A tryptophan on a short helix, flanked by a proline and a leucine, was the landmark of this site on the catalytic domain of a bacterial resolvase/invertase-type recombinase. The binder was a nanobody, numbered here sequentially along its chain. All structures and binding outcomes below were computed, and none came from an experiment.

Target: MNIGYARVSTSGQDLELQRQLLTQSGCARIFEEKISGAKMERPELMRLLDHLRPGDVVVVSRLDRLARSTIDLLSIAEQLNRLGAGLQSLSEPWLSFSEDDRTI

Starting nanobody: QVQLQESGGGLVQAGGSLRLSCATSTHLSSIYSIAWFRQAPGKEREFVAVLRLRRGRTDYANSVKNRFTISRDNAKNTVYLQMNSLKPEDTAVYYCAARRYRPDGTVSLGYSNWGQGTQVTVSS

Folding the sequences together gives this model.
């Protein structure tokens, strides 16, 4: 199942564009957040991760919607790997991965 | 630890073709994906194409879609970039890079191994 995640730090106009792109990509469900710049908590991302099943693919329009830093992105990617879930970025396809492509 | 070597660059007229090669020091089965990037003078490195080796899935930058094709030869441990209908804006140094499996079979996030690059120059 493709599950979308959208995030903005300010007004929601960019959020509507992210919704459109994720819907066009076949996301069955989209989790959305509006998070002020300094906040570290992402409750909708946590809810998304709690709903993941092996073979699900998390879809984002850009990786910077998912993570604020390289360290953060690595941490999220590690968690997805352990859950047997994939990651698809619409803007960075060379960094996407899925369960079908893993060894084991 | 994966070593990559690009070859096949050169000077070509607009509308022409080149095939780049990325030879790897390991069997392709140990590599998750091979991607091509390019960097023109004064510009940032940009994505060109990626081949995910297990199932052969590909993606291309919009600027090269339908003109470039990424492919492989397992026996030679080599990935190719066939570049057709070349334009002056394709002039750049082309790099191949590898994204590896970790020991546990999961996928590393980044591209940790890069070739030295091969120059492609397209004259008008």
């Amino acid at each position: 199942m493709n599950i979308g995640y959208a995030r903005v730090s300010t007004s929601g106009q960019d959020l509507e564009l992210q919704r459109q792109l994720l819907t066009q990509s076949g996301c069955a469900r989209i989790f959305e957040e509006k998070i002020s710049g300094a906040k570290m908590e992402r409750p909708e991302l946590m809810r998304l991760l709690d709903h993941l099943r092996p073979g699900d693919v998390v879809v984002v329009s850009r990786l910077d919607r998912l993570a604020r830093s390289t360290i953060d992105l690595l941490s999220i990617a590690e968690q997805l790997n352990r859950l047997g879930a994939g990651l698809q970025s619409l803007s960075e396809p060379w960094l996407s991965f899925s369960e079908d492509d893993r060894t084991i | 630890q994966v070593q990559l070597q690009e070859s096949g660059g050169g000077l070509v007229q607009a509308g022409g073709s080149l095939r780049l090669s990325c030879a790897t020091s390991t069997h392709l089965s140990s590599i998750y994906s091979i991607a091509w990037f390019r960097q023109a003078p004064g510009k940032e490195r940009e994505f060109v194409a990626v081949l995910r080796l297990r199932r052969g899935r590909t993606d291309y930058a919009n600027s090269v879609k339908n003109r470039f094709t990424i492919s492989r030869d397992n026996a030679k441990n080599t990935v190719y970039l066939q570049m057709n209908s070349l334009k002056p804006e394709d002039t750049a140094v082309y790099y191949c890079a590898a994204r590896r499996y970790r020991p546990d079979g999961t996928v590393s996030l980044g591209y940790s191994n890069w070739g030295q690059g091969t120059q492609v120059t397209v004259s008008s």

At the start, binder F37, F47 and V50 surrounded that tryptophan, target W94. CDR2 faced target P93 and the stretch around D101, while CDR3 reached across to the helix carrying target L73 through N81. Each mutant was built on the best design so far and compared with it.

V107W, in CDR3, made the nanobody more likely to bind, by the model, and was kept. The valine had offered a backbone hydrogen bond to target N81, whereas the tryptophan lay against target F97, S98, D101 and R102. Its broad ring probably covered surface that valine could not reach.

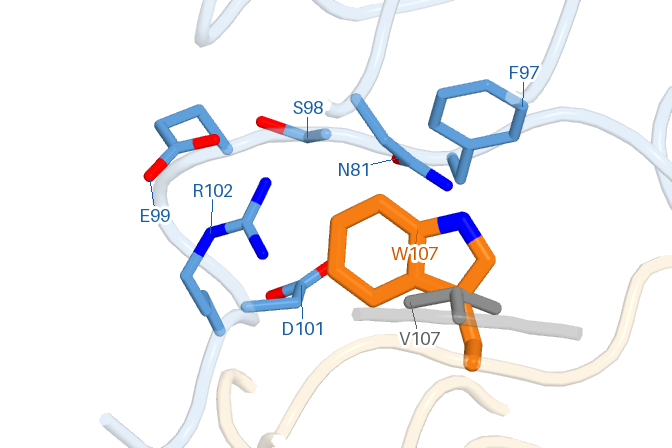
V107W near target N81, F97, S98, D101 and R102, with the old side chain gray, the new one orange and target residues blue. The close-ups each come from a single predicted structure, whose polar contacts are dashed; the text counts only contacts that most of the models share.

With Y101M/L109V, both in CDR3, predicted binding became far less likely. Methionine still touched target T103 but lost the tyrosine's hydrogen bond to the target D101 backbone, and the shorter valine no longer reached target A77. Either loss could have mattered.

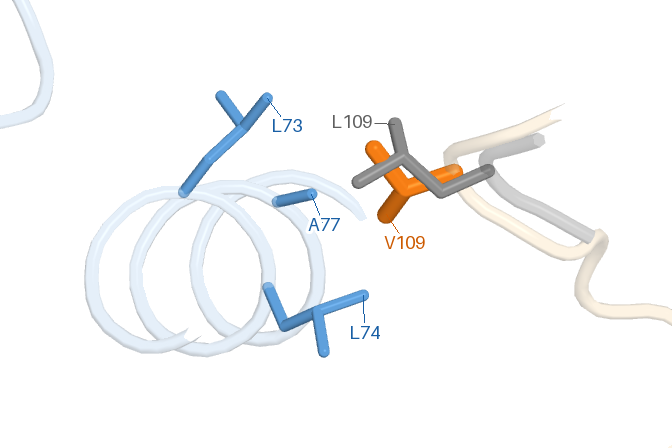
L109V beside target L73, L74 and A77.

D104G lowered the modelled chance of binding. This CDR3 aspartate had only grazed target I104, but without it neighboring binder G105 lost its backbone hydrogen bond with target T103, and binder W107 left target D101. The aspartate may have been shaping the loop.

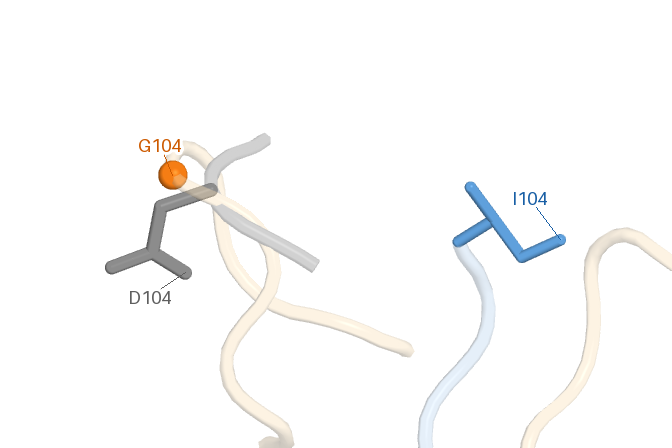
D104G beside target I104.

The model also found G105A/L109I less likely to bind. Alanine lost the glycine's backbone bond with target T103, and isoleucine retained only target L74, giving up L73 and A77. Binder W107 shifted from target S98 and D101 toward A77, suggesting that the pair had repositioned CDR3.

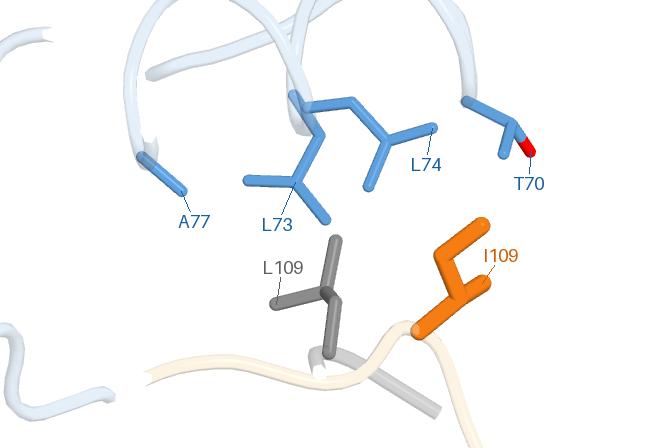
L109I among target T70, L73, L74 and A77.

R57K/T106I came out less likely to bind in the prediction. In CDR2, lysine kept the charge but not the arginine's salt bridge with target D101. In CDR3, isoleucine settled against target N81, which threonine had only brushed, while the bond between binder G105 and target T103 disappeared.

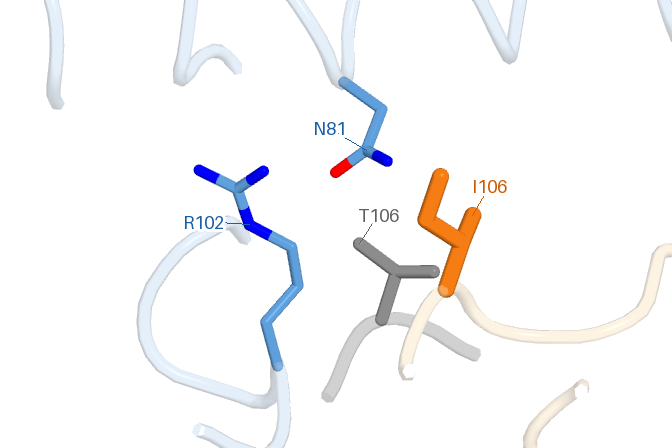
T106I near target N81 and R102.

Y111W left the design much less likely to bind, and the model could not place it reliably. This CDR3 tyrosine had rested on target W94 and L95 and hydrogen-bonded to the W94 backbone. A bulkier ring without the hydroxyl presumably could not do both jobs.

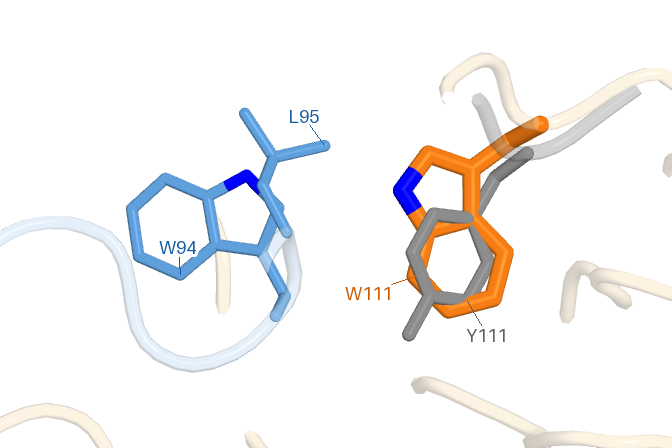
Y111W beside target W94 and L95.

For D104S, the computed likelihood of binding fell. Serine made no lasting contact where aspartate had skimmed target I104, and binder W107 slipped off target S98 and D101. As with glycine, the cost seemed to be indirect.

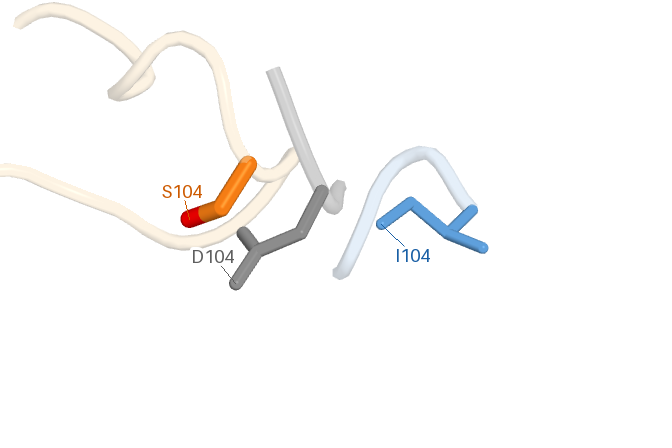
D104S next to target I104.

R52N/Y101S was far less likely to bind, by the model, and had no dependable pose. Binder R52, in CDR2, had hydrogen-bonded to the target P93 backbone, and binder Y101 to that of target D101. Both replacements were polar but perhaps too short, and their effects could not be separated.

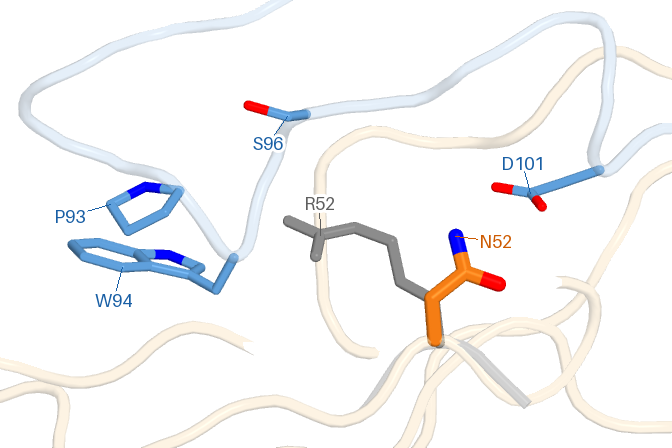
R52N, laid onto the earlier design's pose, near target P93, W94, S96 and D101.

Y111T sharply reduced the predicted chance of binding, again leaving the pose uncertain. Threonine had a hydroxyl, but no ring to carry it to the target W94 backbone or to cover W94 and L95. With larger and smaller replacements both faring badly, the fit looked specific to tyrosine.

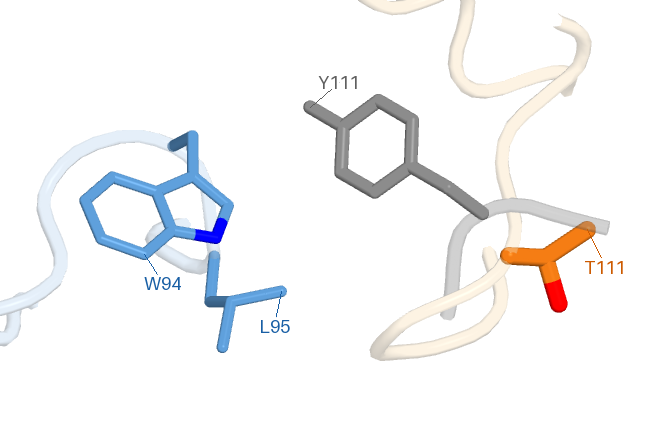
Y111T next to target W94 and L95.

I34V, in CDR1, was more likely to bind according to the model and was carried forward. Neither residue made steady contact with the target, so the contacts did not explain the gain.

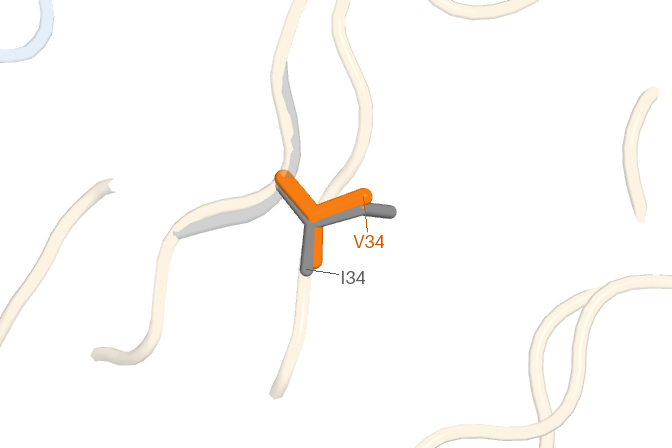
I34V, with no target residue close enough to be drawn.

G110Y raised the modelled likelihood of binding and joined the best design so far. Where this CDR3 glycine had hardly met target L95, tyrosine lay against target T70, L74 and L95, plausibly filling a vacant, largely nonpolar patch. Binder R52 also traded its bond to target P93 for a salt bridge with D101, and binder R55 gained one with target D100.

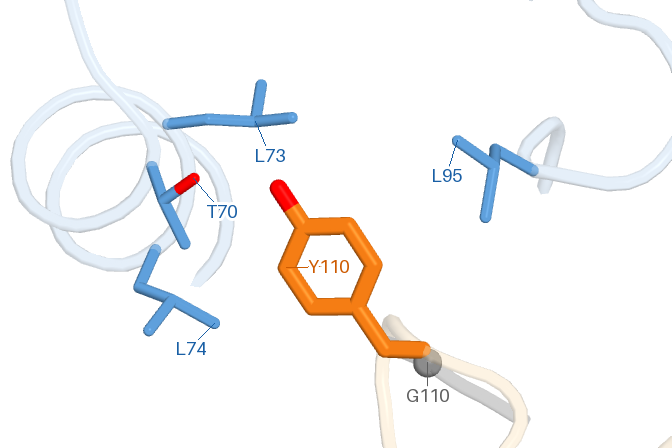
G110Y among target T70, L73, L74 and L95.

Binding became more likely, by the model, with D59E/L109F, and both mutations stayed. In CDR2, glutamate rested on target P93 just as aspartate had. Phenylalanine kept target L73 and F97, left L74, and added A77, L87 and L95, a hydrophobic pocket suited to an aromatic ring. Binder Y110 left target L95 but gained a hydrogen bond to the T70 backbone. The contacts pointed toward the phenylalanine, though the two mutations were not tested separately.

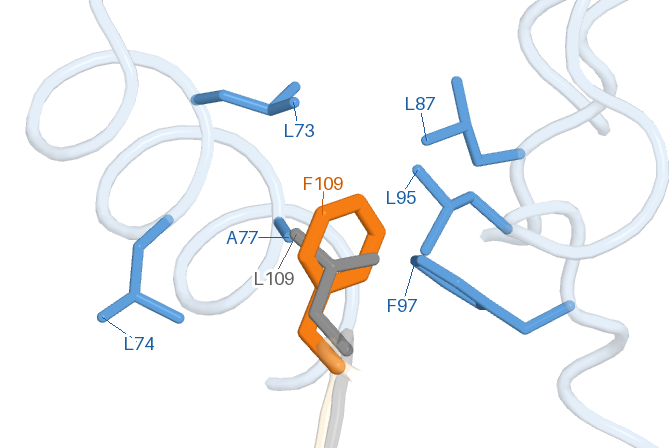
L109F among target L73, L74, A77, L87, L95 and F97.

F109A made predicted binding far less likely. Alanine touched only target L74, abandoning the pocket, and binder Y110 lost its bond to target T70. This supported a need for hydrophobic bulk here, consistent with the earlier mutants carrying valine or isoleucine.

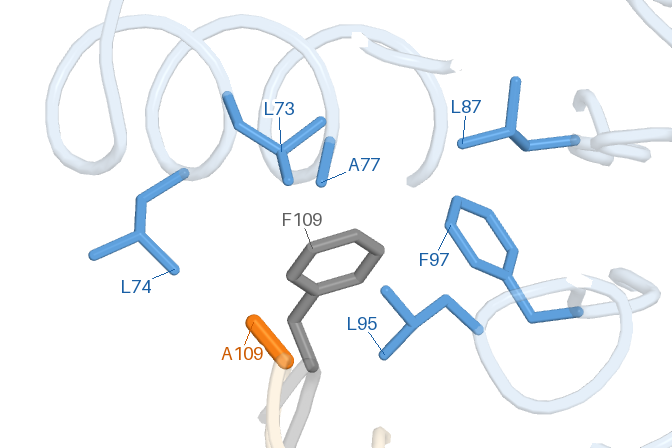
F109A among target L73, L74, A77, L87, L95 and F97.

The reversion W107V was much less likely to bind in the model. Valine regained its backbone bond to target N81 but surrendered the tryptophan's contacts with target F97, S98, D101 and R102. Binder R52, R54 and R57 lost contacts too, so the tryptophan may also have helped seat CDR2.

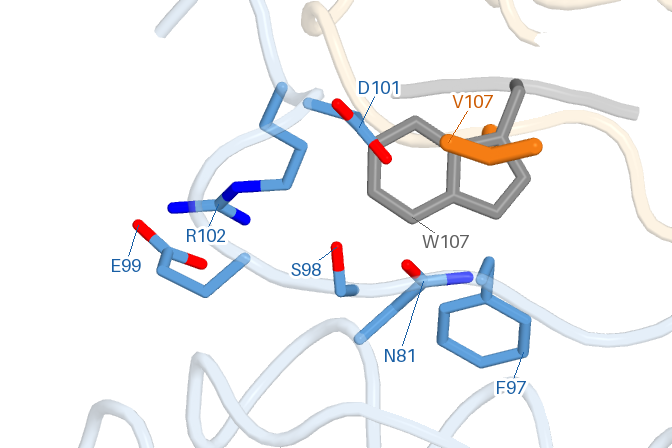
W107V near target N81, F97, S98, D101 and R102.

Y32R/G105D reduced the computed chance of binding. The CDR1 tyrosine had lain against target F97 and hydrogen-bonded to D101 and the S98 backbone, whereas arginine only brushed F97 and D101, despite its complementary charge. Aspartate lost the glycine's backbone bond with target T103. Neither mutation could be blamed alone.

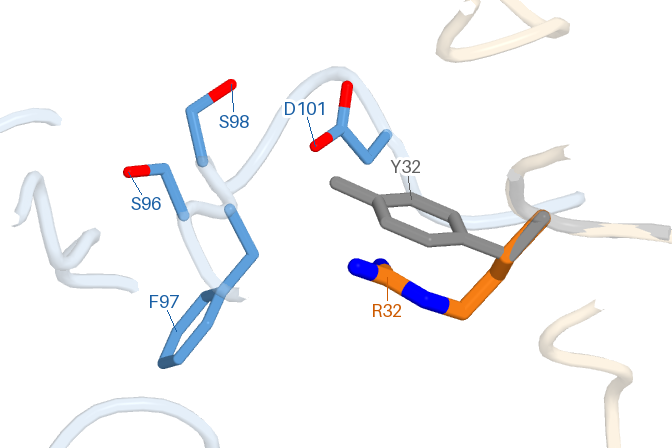
Y32R near target S96, F97, S98 and D101.

By the model, R55D was far less likely to bind, and no trustworthy pose emerged. This CDR2 arginine had formed salt bridges with target D100 and D101 and a hydrogen bond to the D100 backbone. Reversing its charge probably turned attraction into repulsion.

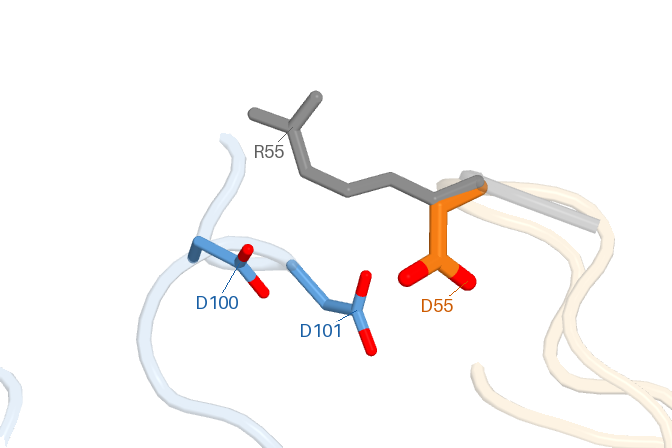
R55D, laid onto the earlier design's pose, beside target D100 and D101.

R54L was about as likely to bind as the best design so far, by the model, and was not adopted. Leucine kept the contact with target D101 and lost the one with T103. This CDR2 arginine had made no salt bridge, which may explain why its charge was dispensable.

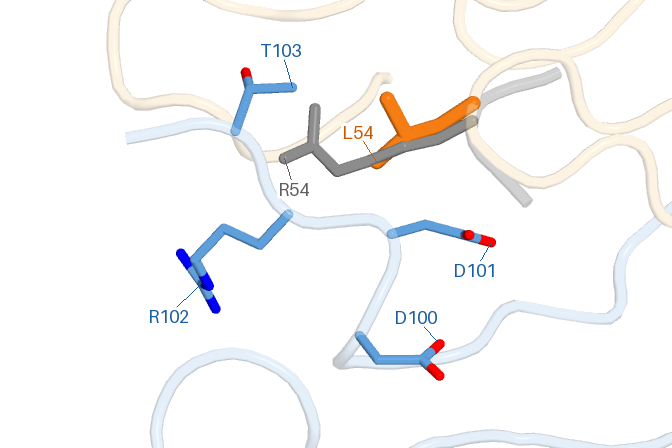
R54L near target D100, D101, R102 and T103.

With W107F, the predicted likelihood of binding dropped steeply. Phenylalanine held target F97 but not S98, D101 or R102, and binder R52 lost its contacts with target F97 and S98. Being aromatic was apparently not enough without tryptophan's larger surface.

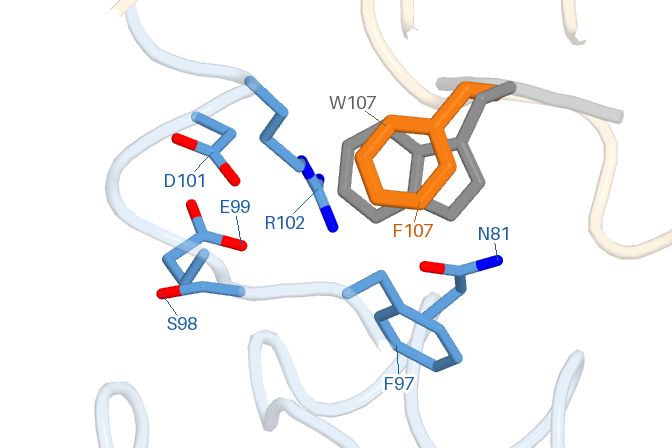
W107F near target N81, F97, S98, D101 and R102.

R99W/Y111W was far less likely to bind, by the model, and could not be positioned with confidence. Binder R99, in CDR3, had hydrogen-bonded to the backbone of target W94, L95 and S96, a network tryptophan would be unlikely to reproduce. But Y111W alone had already upset the pose, so the cost of R99W remained unknown.

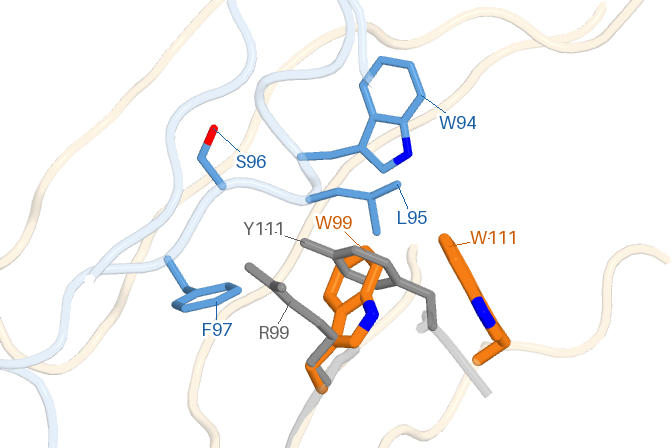
R99W/Y111W, laid onto the earlier design's pose, near target W94, L95, S96 and F97.

The best design overall carried I34V/D59E/V107W/L109F/G110Y. By the model, it was far more likely to bind than the starting nanobody, and its interface was predicted with confidence.

Final nanobody: QVQLQESGGGLVQAGGSLRLSCATSTHLSSIYSVAWFRQAPGKEREFVAVLRLRRGRTEYANSVKNRFTISRDNAKNTVYLQMNSLKPEDTAVYYCAARRYRPDGTWSFYYSNWGQGTQVTVSS

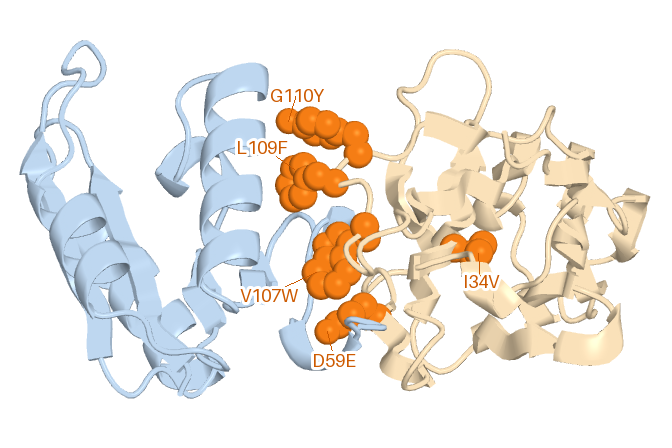
The whole final complex, with the target pale blue, the binder pale orange and side chains that differ from the start as orange spheres.

For this target, the predictions favored large aromatics in CDR3, each matched to its own patch: tryptophan at binder 107 over target F97, S98, D101 and R102, phenylalanine at 109 in the pocket of target L73, A77, L87, L95 and F97, and tyrosine at 110 against target T70 and L74. Around target W94, they favored tyrosine at binder 111, alongside the untested F37, F47 and V50 and the backbone bonds from binder R99.

The acidic target pair D100 and D101 suited positive charge, most clearly binder R55, while binder R54 tolerated leucine. Binder Y32, R52, R57, Y101 and G105 also looked worth keeping, although they were changed only in double mutants. Away from direct contact, the model preferred valine at binder 34 and aspartate at 104. It disfavored shrinking binder 107 or 109, putting tryptophan or threonine at 111, and placing a negative charge at 55.